# Shaping a minibinder for choline/ethanolamine kinase

The target is choline/ethanolamine kinase from Eumalacostraca.

Target sequence: MATSNTAVFLQDEITCEMRDRAYRICRDYLHGAWKLITPHEMVIKQISGGLSNLLYYCALPASNPPKATEPSEVLLRIYGQVHGEDALESVLAESVIFALLSERRLGPRLYGVFPGGRLEQFISSE

Starting binder: PPPIPLYGLSSAARFRVLFLQVEAMIAEAERKGGLSPRVRRRFARLKETMQLIDEELAREEARQ

Predicted starting complex, target first:
């Protein structure tokens, strides 16, 4: 029990600024219920990410379920500190590959692309 | 500039939105300068790849 929050999740890992940013991205790129919720209603949790990415789980609250075909939960991928031109090239090349795989249904769906990150389907094992 | 959501777009249009974003980021990096020859070559290769994808998707739509 000693490690449940300290190694993977921090209690206050989501700042007000990050919640607001994530909300605006979800509202701007998704439809239906995502246009209707407030920032405080959106469920957001930080996930253990990759080496250079920040990963956030974002979901509709139970009180405002999907109205149509929008996803009820998504993964927000924020490219972390891009450390030089090699890192930038790698991120951009990976984004093109990700989109190709997504269109071929060989990877998560792509919901939006913006400077500094992308919004994609959250894949749950359940 | 306002975000361009991908829902409701065809495959060709979705890639066009992605490619505009990628090209803008490459252009900004090139404008700032200081890129190594290796990175410049990799950006050029990526732009070629994006162009080929764009052309293939356009041909696919025309065959519809």
């Amino acid at each position: 029990m000693a490690t449940s929050n300290t190694a993977v999740f921090l209690q206050d890992e989501i700042t007000c600024e990050m919640r607001d940013r994530a909300y605006r991205i979800c509202r701007d790129y998704l439809h239906g219920a995502w246009k209707l919720i407030t920032p405080h209603e959106m469920v957001i949790k930080q996930i253990s990410g990759g080496l250079s990415n920040l990963l956030y789980y974002c979901a509709l609250p139970a009180s405002n379920p999907p109205k149509a075909t929008e996803p009820s939960e998504v993964l927000l991928r924020i490219y972390g500190q891009v450390h030089g031109e090699d890192a930038l090239e790698s991120v951009l090349a990976e984004s093109v590959i990700f989109a190709l795989l997504s269109e071929r249904r060989l990877g998560p769906r792509l919901y939006g692309v913006f400077p500094g990150g992308r919004l994609e389907q959250f894949i749950s094992s359940e | 500039p306002p975000p361009i959501p991908l829902y409701g777009l065809s495959s060709a249009a979705r890639f066009r939105v992605l490619f505009l974003q990628v090209e803008a980021m490459i252009a900004e990096a090139e404008r700032k300068g200081g890129l190594s020859p290796r990175v410049r070559r990799r950006f050029a290769r990526l732009k070629e790849t994006m162009q080929l994808i764009d052309e293939e998707l356009a041909r696919e739509e025309a065959r519809q």

Nothing here has been measured in an assay: the structures and all effects on binding are a model's predictions.

## The two binder helices

Step 1. Does F15→Y/F43→A in the starting binder favour or disfavour binding?

Prediction: It strongly disfavours binding, and the starting design remains the incumbent, the best design so far. Binder F15, in the first helix, rests against target A99, L100 and E103, while F43, in the second, meets target L88, E89 and L92. With a hydroxyl added to one ring and the other ring removed, the binder cannot be placed reliably. Either substitution, or both, could be responsible.

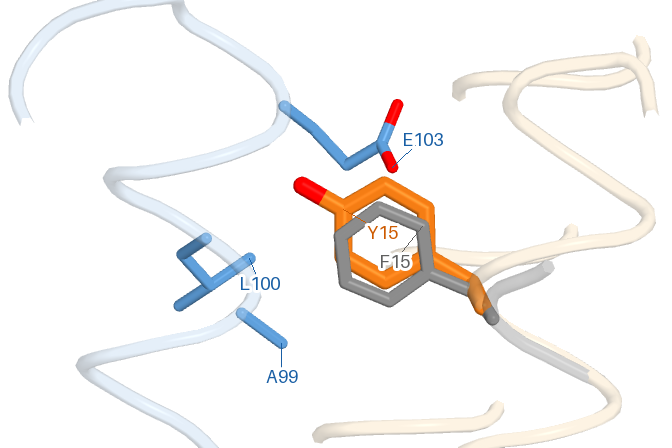
Binder F15→Y beside target A99, L100 and E103, with the old side chain gray, the new one orange and target residues blue. These views use one predicted model apiece and draw its polar contacts as dashes; the text follows the consensus of the predictions, so the two can differ.

Step 2. Does the M25→I variant outperform the incumbent at binding?

Prediction: No, it underperforms, and M25 stays. This first-helix methionine touches target L92. Isoleucine also reaches target L88 and P115, but binder Q21 loses target F114 and P115, and binder R14 loses its hydrogen bond to the backbone of target L110. The branched side chain may gain its contacts at its neighbours' expense.

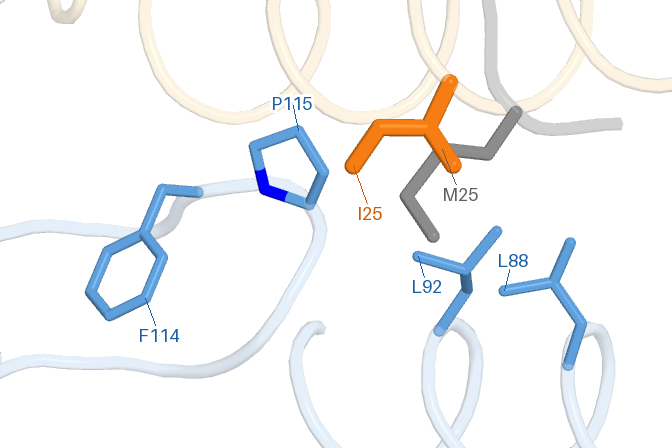
Binder M25→I with target L88, L92, F114 and P115.

Step 3. True or false: compared with the incumbent, T49→I changes binding very little?

Prediction: False; binding improves, and I49 is carried forward. Neither threonine nor isoleucine at this second-helix position makes lasting contact with the target, so the contacts do not explain the gain. Isoleucine generally suits a helix better than threonine and might steady the binder's own fold.

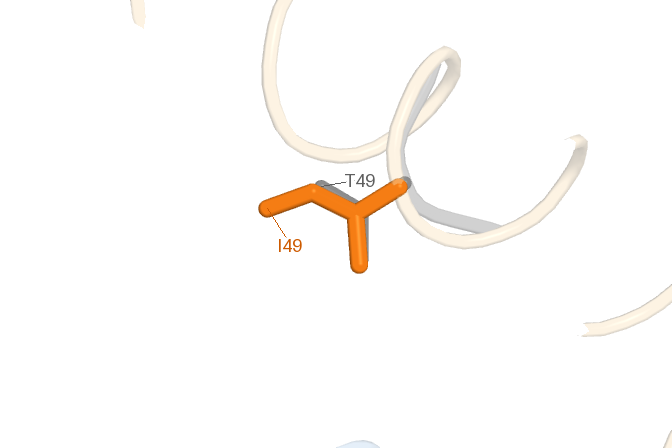
Binder T49→I, with no target residue near enough to draw.

Step 4. What happens to affinity when F15→Y is introduced alone?

Prediction: Affinity falls, so F15 is retained. Tyrosine lies against target A99, L100 and E103 just as phenylalanine does, but binder S11 no longer presses on target E103, and binder R14 loses its hydrogen bond to the target L110 backbone. The added hydroxyl may fit this partly nonpolar site poorly and shift the nearby residues.

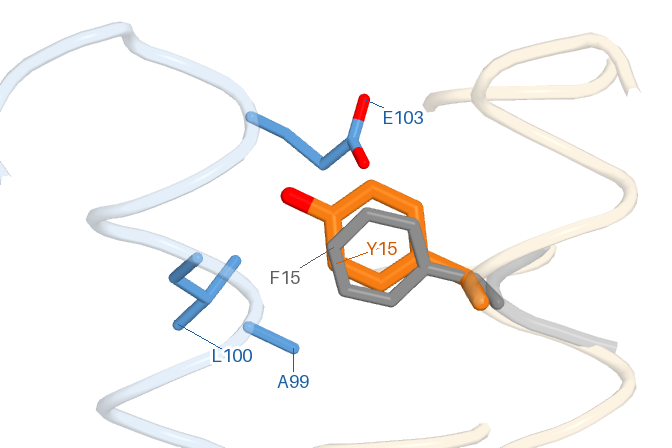
Binder F15→Y with target A99, L100 and E103.

## The loops and the hydrophobic face

Step 5. Does S36→I favour or disfavour binding to the target?

Prediction: It disfavours binding, and the incumbent stands. Binder S36, in the loop between the helices, hydrogen-bonds to target E85 through both backbone and side chain. Isoleucine keeps only the backbone bond, so the missing hydroxyl is a likely cause. Farther away, the bond from binder R14 to target L110 disappears, as does the contact of binder F19 with target V96.

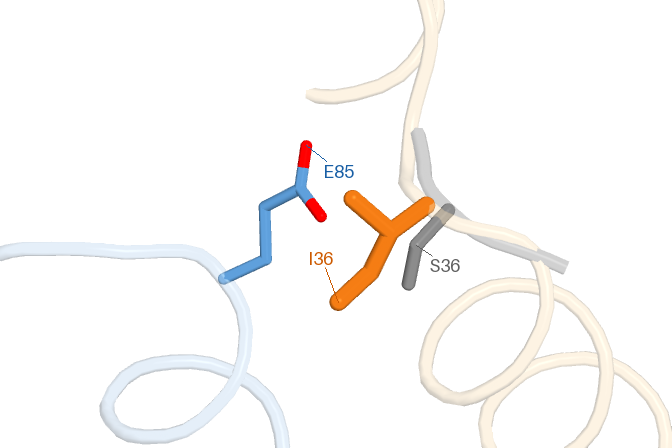
Binder S36→I with target E85.

Step 6. Does the I26→M/F43→L variant bind better than the incumbent?

Prediction: No, it underperforms, and neither substitution is kept. In the first helix, methionine preserves the contact that I26 makes with target L92. Leucine at binder position 43 still reaches target E89 but no longer L88. Binder S11 and F19 also lose their packing against target E103 and V96, respectively. Reduced coverage of L88 is a plausible cause, though this step cannot separate the two substitutions.

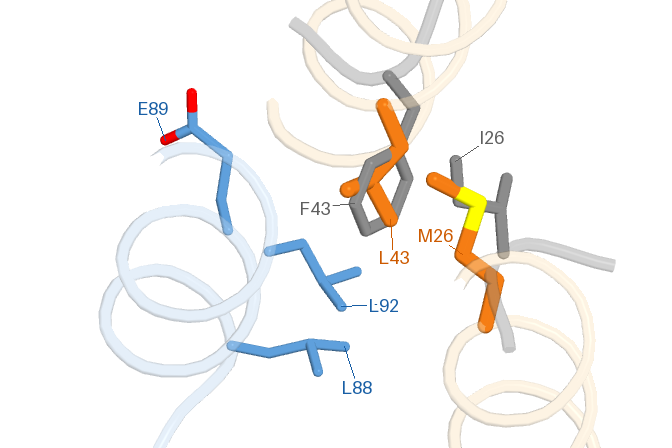
Binder I26→M/F43→L with target L88, E89 and L92.

Step 7. True or false: L46→I makes little difference to binding?

Prediction: False; binding deteriorates sharply, and L46 stays. From the second helix, this leucine spans target L92, A93 and V96, whereas isoleucine touches only A93. Binder R14 loses its bond to target L110, and binder F19 leaves target V96. The two side chains are isomers, so shape probably matters here: branching next to the backbone seems to fit this nonpolar surface poorly.

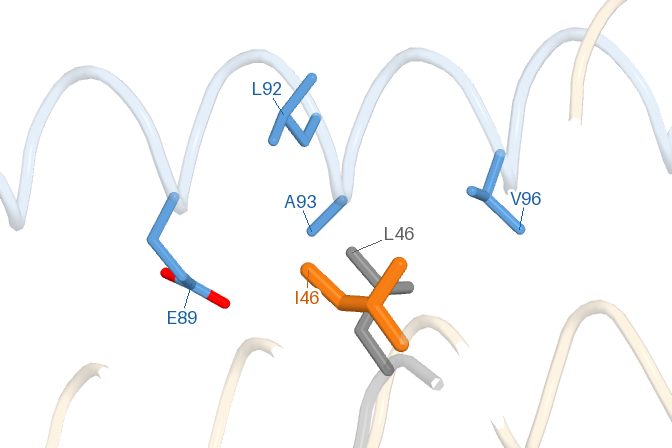
Binder L46→I with target E89, L92, A93 and V96.

Step 8. How does affinity respond when L6→G is introduced?

Prediction: Affinity falls steeply, and the incumbent is unchanged. Binder L6, in the N-terminal loop, lies along target L110, Y111 and G112. With glycine there, the model finds no dependable bound arrangement. Removing the side chain probably costs a hydrophobic anchor and also makes the loop more flexible.

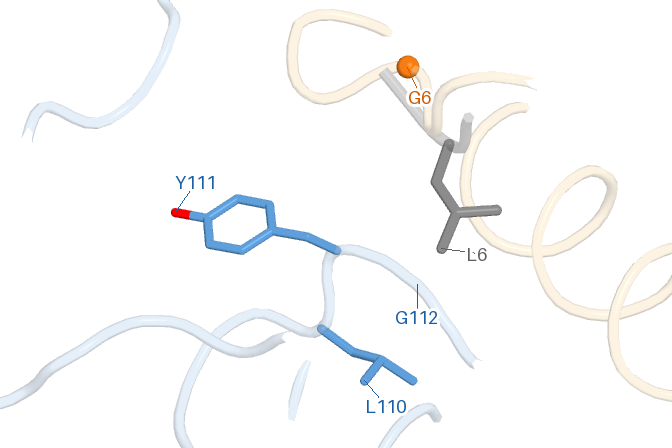
Binder L6→G with target L110, Y111 and G112.

## The acidic edge around target E85 and D86

Step 9. Is I26→N/S36→K favourable or unfavourable for binding?

Prediction: It is highly unfavourable, and both substitutions are dropped. In the incumbent, binder I26 covers target L92 and binder S36 hydrogen-bonds to target E85; the variant's placement is too uncertain to assign contacts. Asparagine is a polar partner for a leucine, and lysine, despite its complementary charge, may not reproduce serine's short hydrogen bond. Their separate effects are unknown.

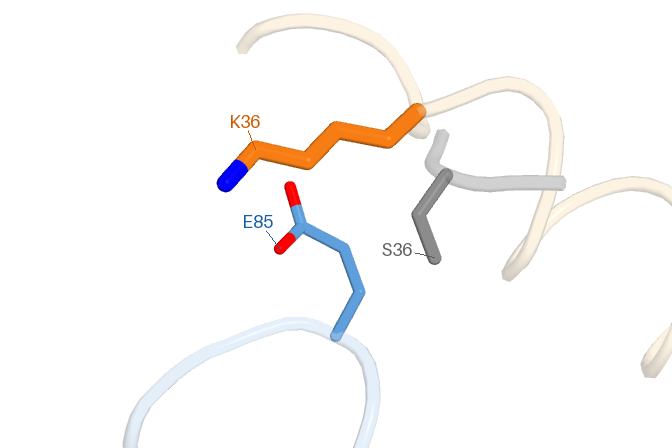
Binder S36→K with target E85.

Step 10. Does the A29→R/V39→M variant outperform the incumbent?

Prediction: Yes, it binds better and becomes the incumbent. In the first helix, binder A29 only grazes target L88, while arginine lies against both G84 and L88. In the second, binder V39 meets target E85, while methionine extends across E85, D86 and E89. Broader coverage by the longer side chains appears to outweigh binder L46 losing target A93 and V96, but neither substitution can be credited alone.

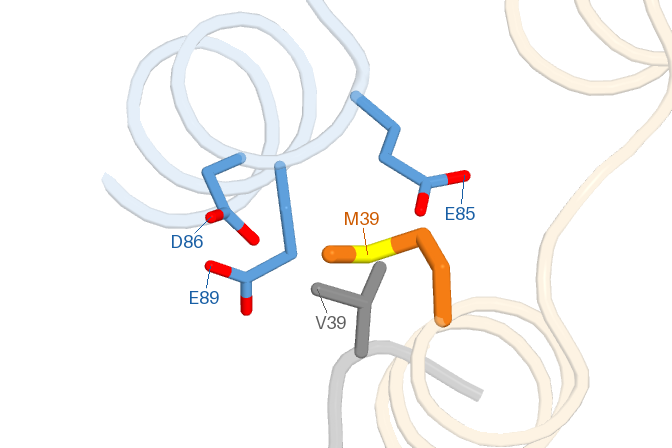
Binder V39→M with target E85, D86 and E89.

Step 11. True or false: R38→Y leaves binding much as it is in the incumbent?

Prediction: True, and R38 stays. This second-helix arginine forms a salt bridge with target D86, which tyrosine merely brushes. The bridge seems to add little overall, perhaps because water competes for charged groups at the edge of an interface.

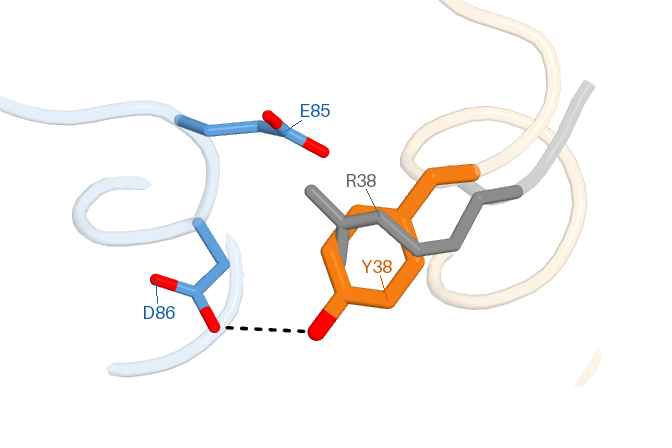
Binder R38→Y with target E85 and D86.

## The patch around target V96 and its flanks

Step 12. What happens to affinity when L18→F enters the binder?

Prediction: Affinity rises, and F18 joins the incumbent. Leucine at this first-helix position only skims target S95, V96, A99 and V113. Phenylalanine settles against them, suggesting that the larger ring fills spare room. Binder R14 gains packing against target E103 and binder L46 regains target V96. In exchange, binder S11 and F15 lose packing against E103, and F15 also leaves target L100.

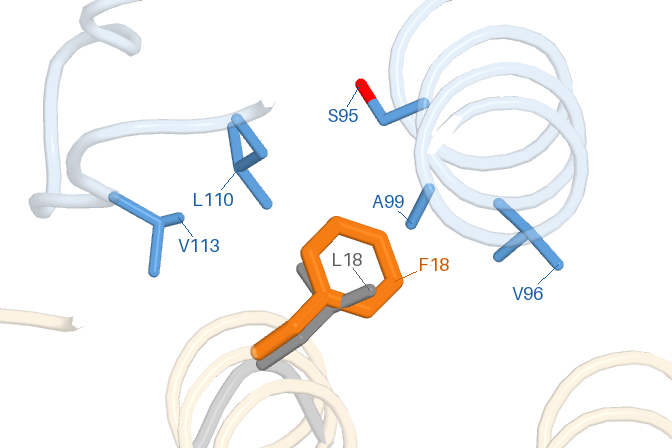
Binder L18→F with target S95, V96, A99, L110 and V113.

Step 13. Does F43→L on its own favour or disfavour binding?

Prediction: It disfavours binding, so F43 remains. Leucine again keeps target E89 and gives up L88, and binder R29 loses target G84. With the substitution now isolated, the likely reading is that this site needs the reach of the phenyl ring as well as its hydrophobicity.

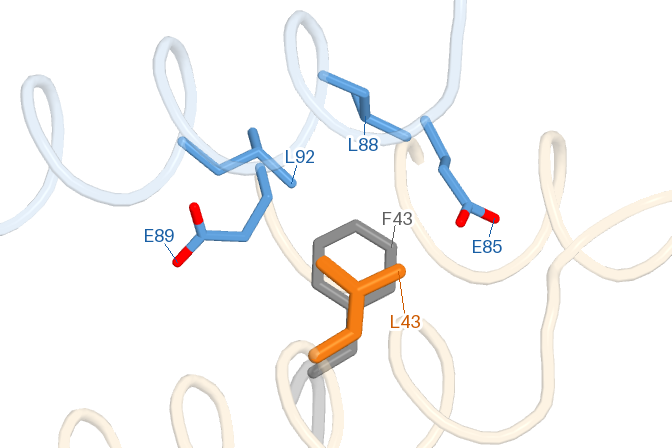
Binder F43→L with target E85, L88, E89 and L92.

Step 14. Does the Y7→H/M39→L variant outdo the incumbent at binding?

Prediction: No, they perform alike, and the incumbent is kept. In the N-terminal loop, binder Y7 touches target Y29, L30 and H31, whereas histidine retains only H31. Leucine at binder position 39 holds target E85 and E89 but not D86. Binder R29 loses target G84, binder S36 loses its backbone bond to E85, and binder R14 comes near the similarly charged target R109. The contacts do not explain why all this costs so little.

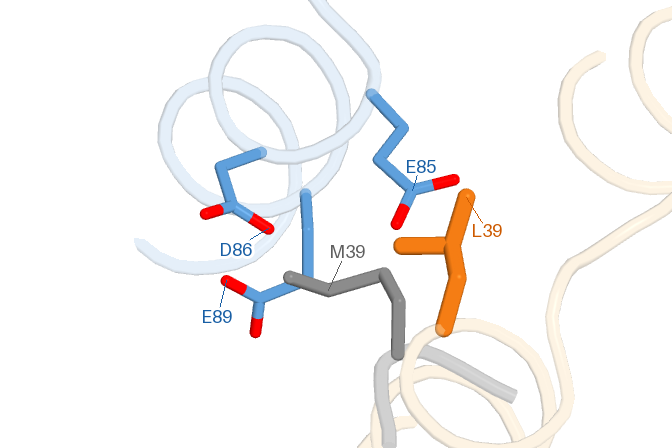
Binder M39→L with target E85, D86 and E89.

Step 15. True or false: F18→Y/M50→L hardly alters binding?

Prediction: False; binding deteriorates greatly, and neither substitution survives. Tyrosine keeps the packing of binder F18 and adds hydrogen bonds to the target S95 side chain and the S95 and V96 backbone. In the second helix, leucine touches target V96 as M50 does.

Elsewhere, binder M25 gains target P115 and binder F43 gains target L92. However, binder F15 leaves target A99, binder L46 leaves target V96, and the salt bridge from binder E60 to target R104 breaks. Burying a hydroxyl may cost more than its new bonds repay, although M50→L could also be responsible.

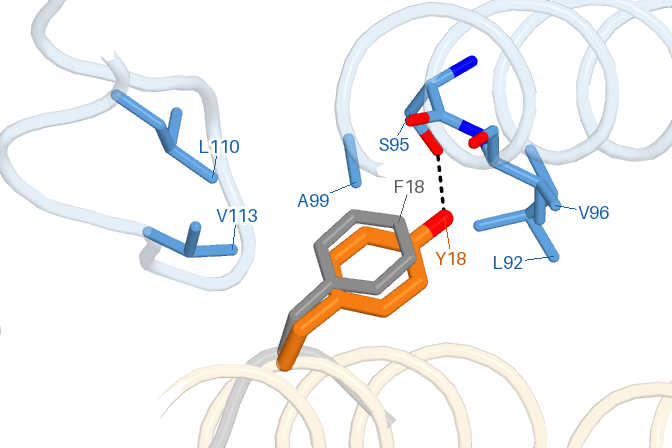
Binder F18→Y with target L92, S95, V96, A99, L110 and V113.

Step 16. What becomes of affinity when R14→G/L46→I is introduced?

Prediction: Affinity falls markedly, and the incumbent holds. Binder R14, in the first helix, lies against target E103 and forms a salt bridge with it, while binder L46 covers target L92 and V96. The variant yields no trustworthy complex. Glycine removes the charge and may loosen the helix, but L46→I is already damaging in step 7, so the cost of losing R14 is unresolved.

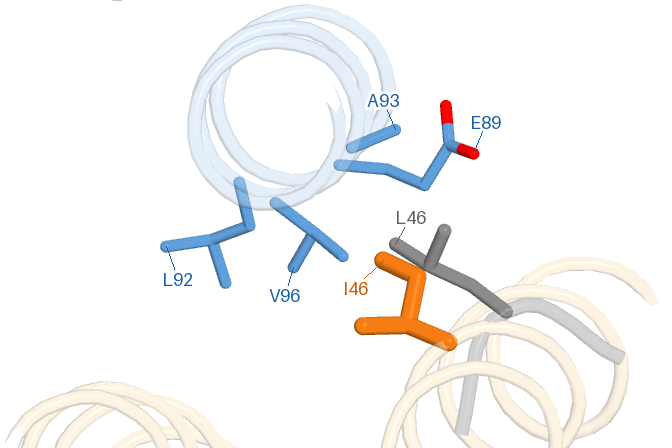
Binder L46→I with target E89, L92, A93 and V96.

## The whole interface

The best design overall carries L18→F/A29→R/V39→M/T49→I. It is predicted to bind far better than the starting design, and its interface is modelled with confidence.

Final binder: PPPIPLYGLSSAARFRVFFLQVEAMIAERERKGGLSPRMRRRFARLKEIMQLIDEELAREEARQ

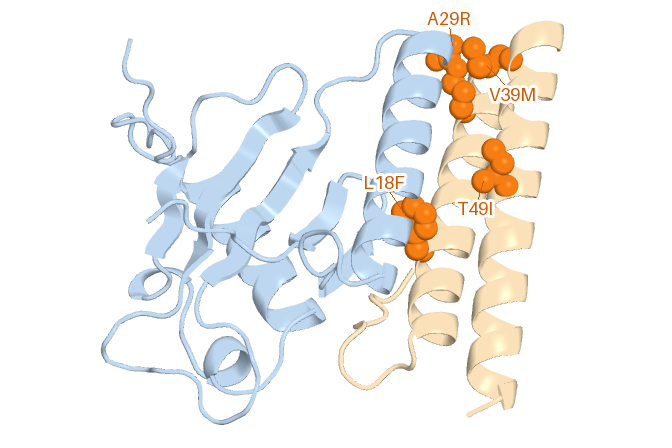
The final complex, with the target pale blue, the binder pale orange and the side chains that differ from the start as orange spheres.

The predictions favour closely fitted nonpolar side chains along the target helix from L88 to A99. On the binder, that means phenylalanine at 15, 18 and 43, leucine at 46 and methionine at 25. Binder L6 appears to anchor the N-terminal loop against target L110 to G112, and isoleucine is preferred to threonine at binder position 49 despite making no stable contact.

At the target's acidic edge, the predictions favour a small hydrogen-bonding serine at binder position 36, together with the long side chains of R29 and M39, tested as a pair. Binder positions 7, 38 and 39 tolerate some change. The best design also keeps binder I26 against target L92 and binder R14 against target E103, though neither is tested alone.

The predictions argue against stripping the side chain from binder position 6, shrinking the one at 43, and placing isoleucine at 25, 36 or 46. They also disfavour a ring hydroxyl at 15 and, less certainly, at 18.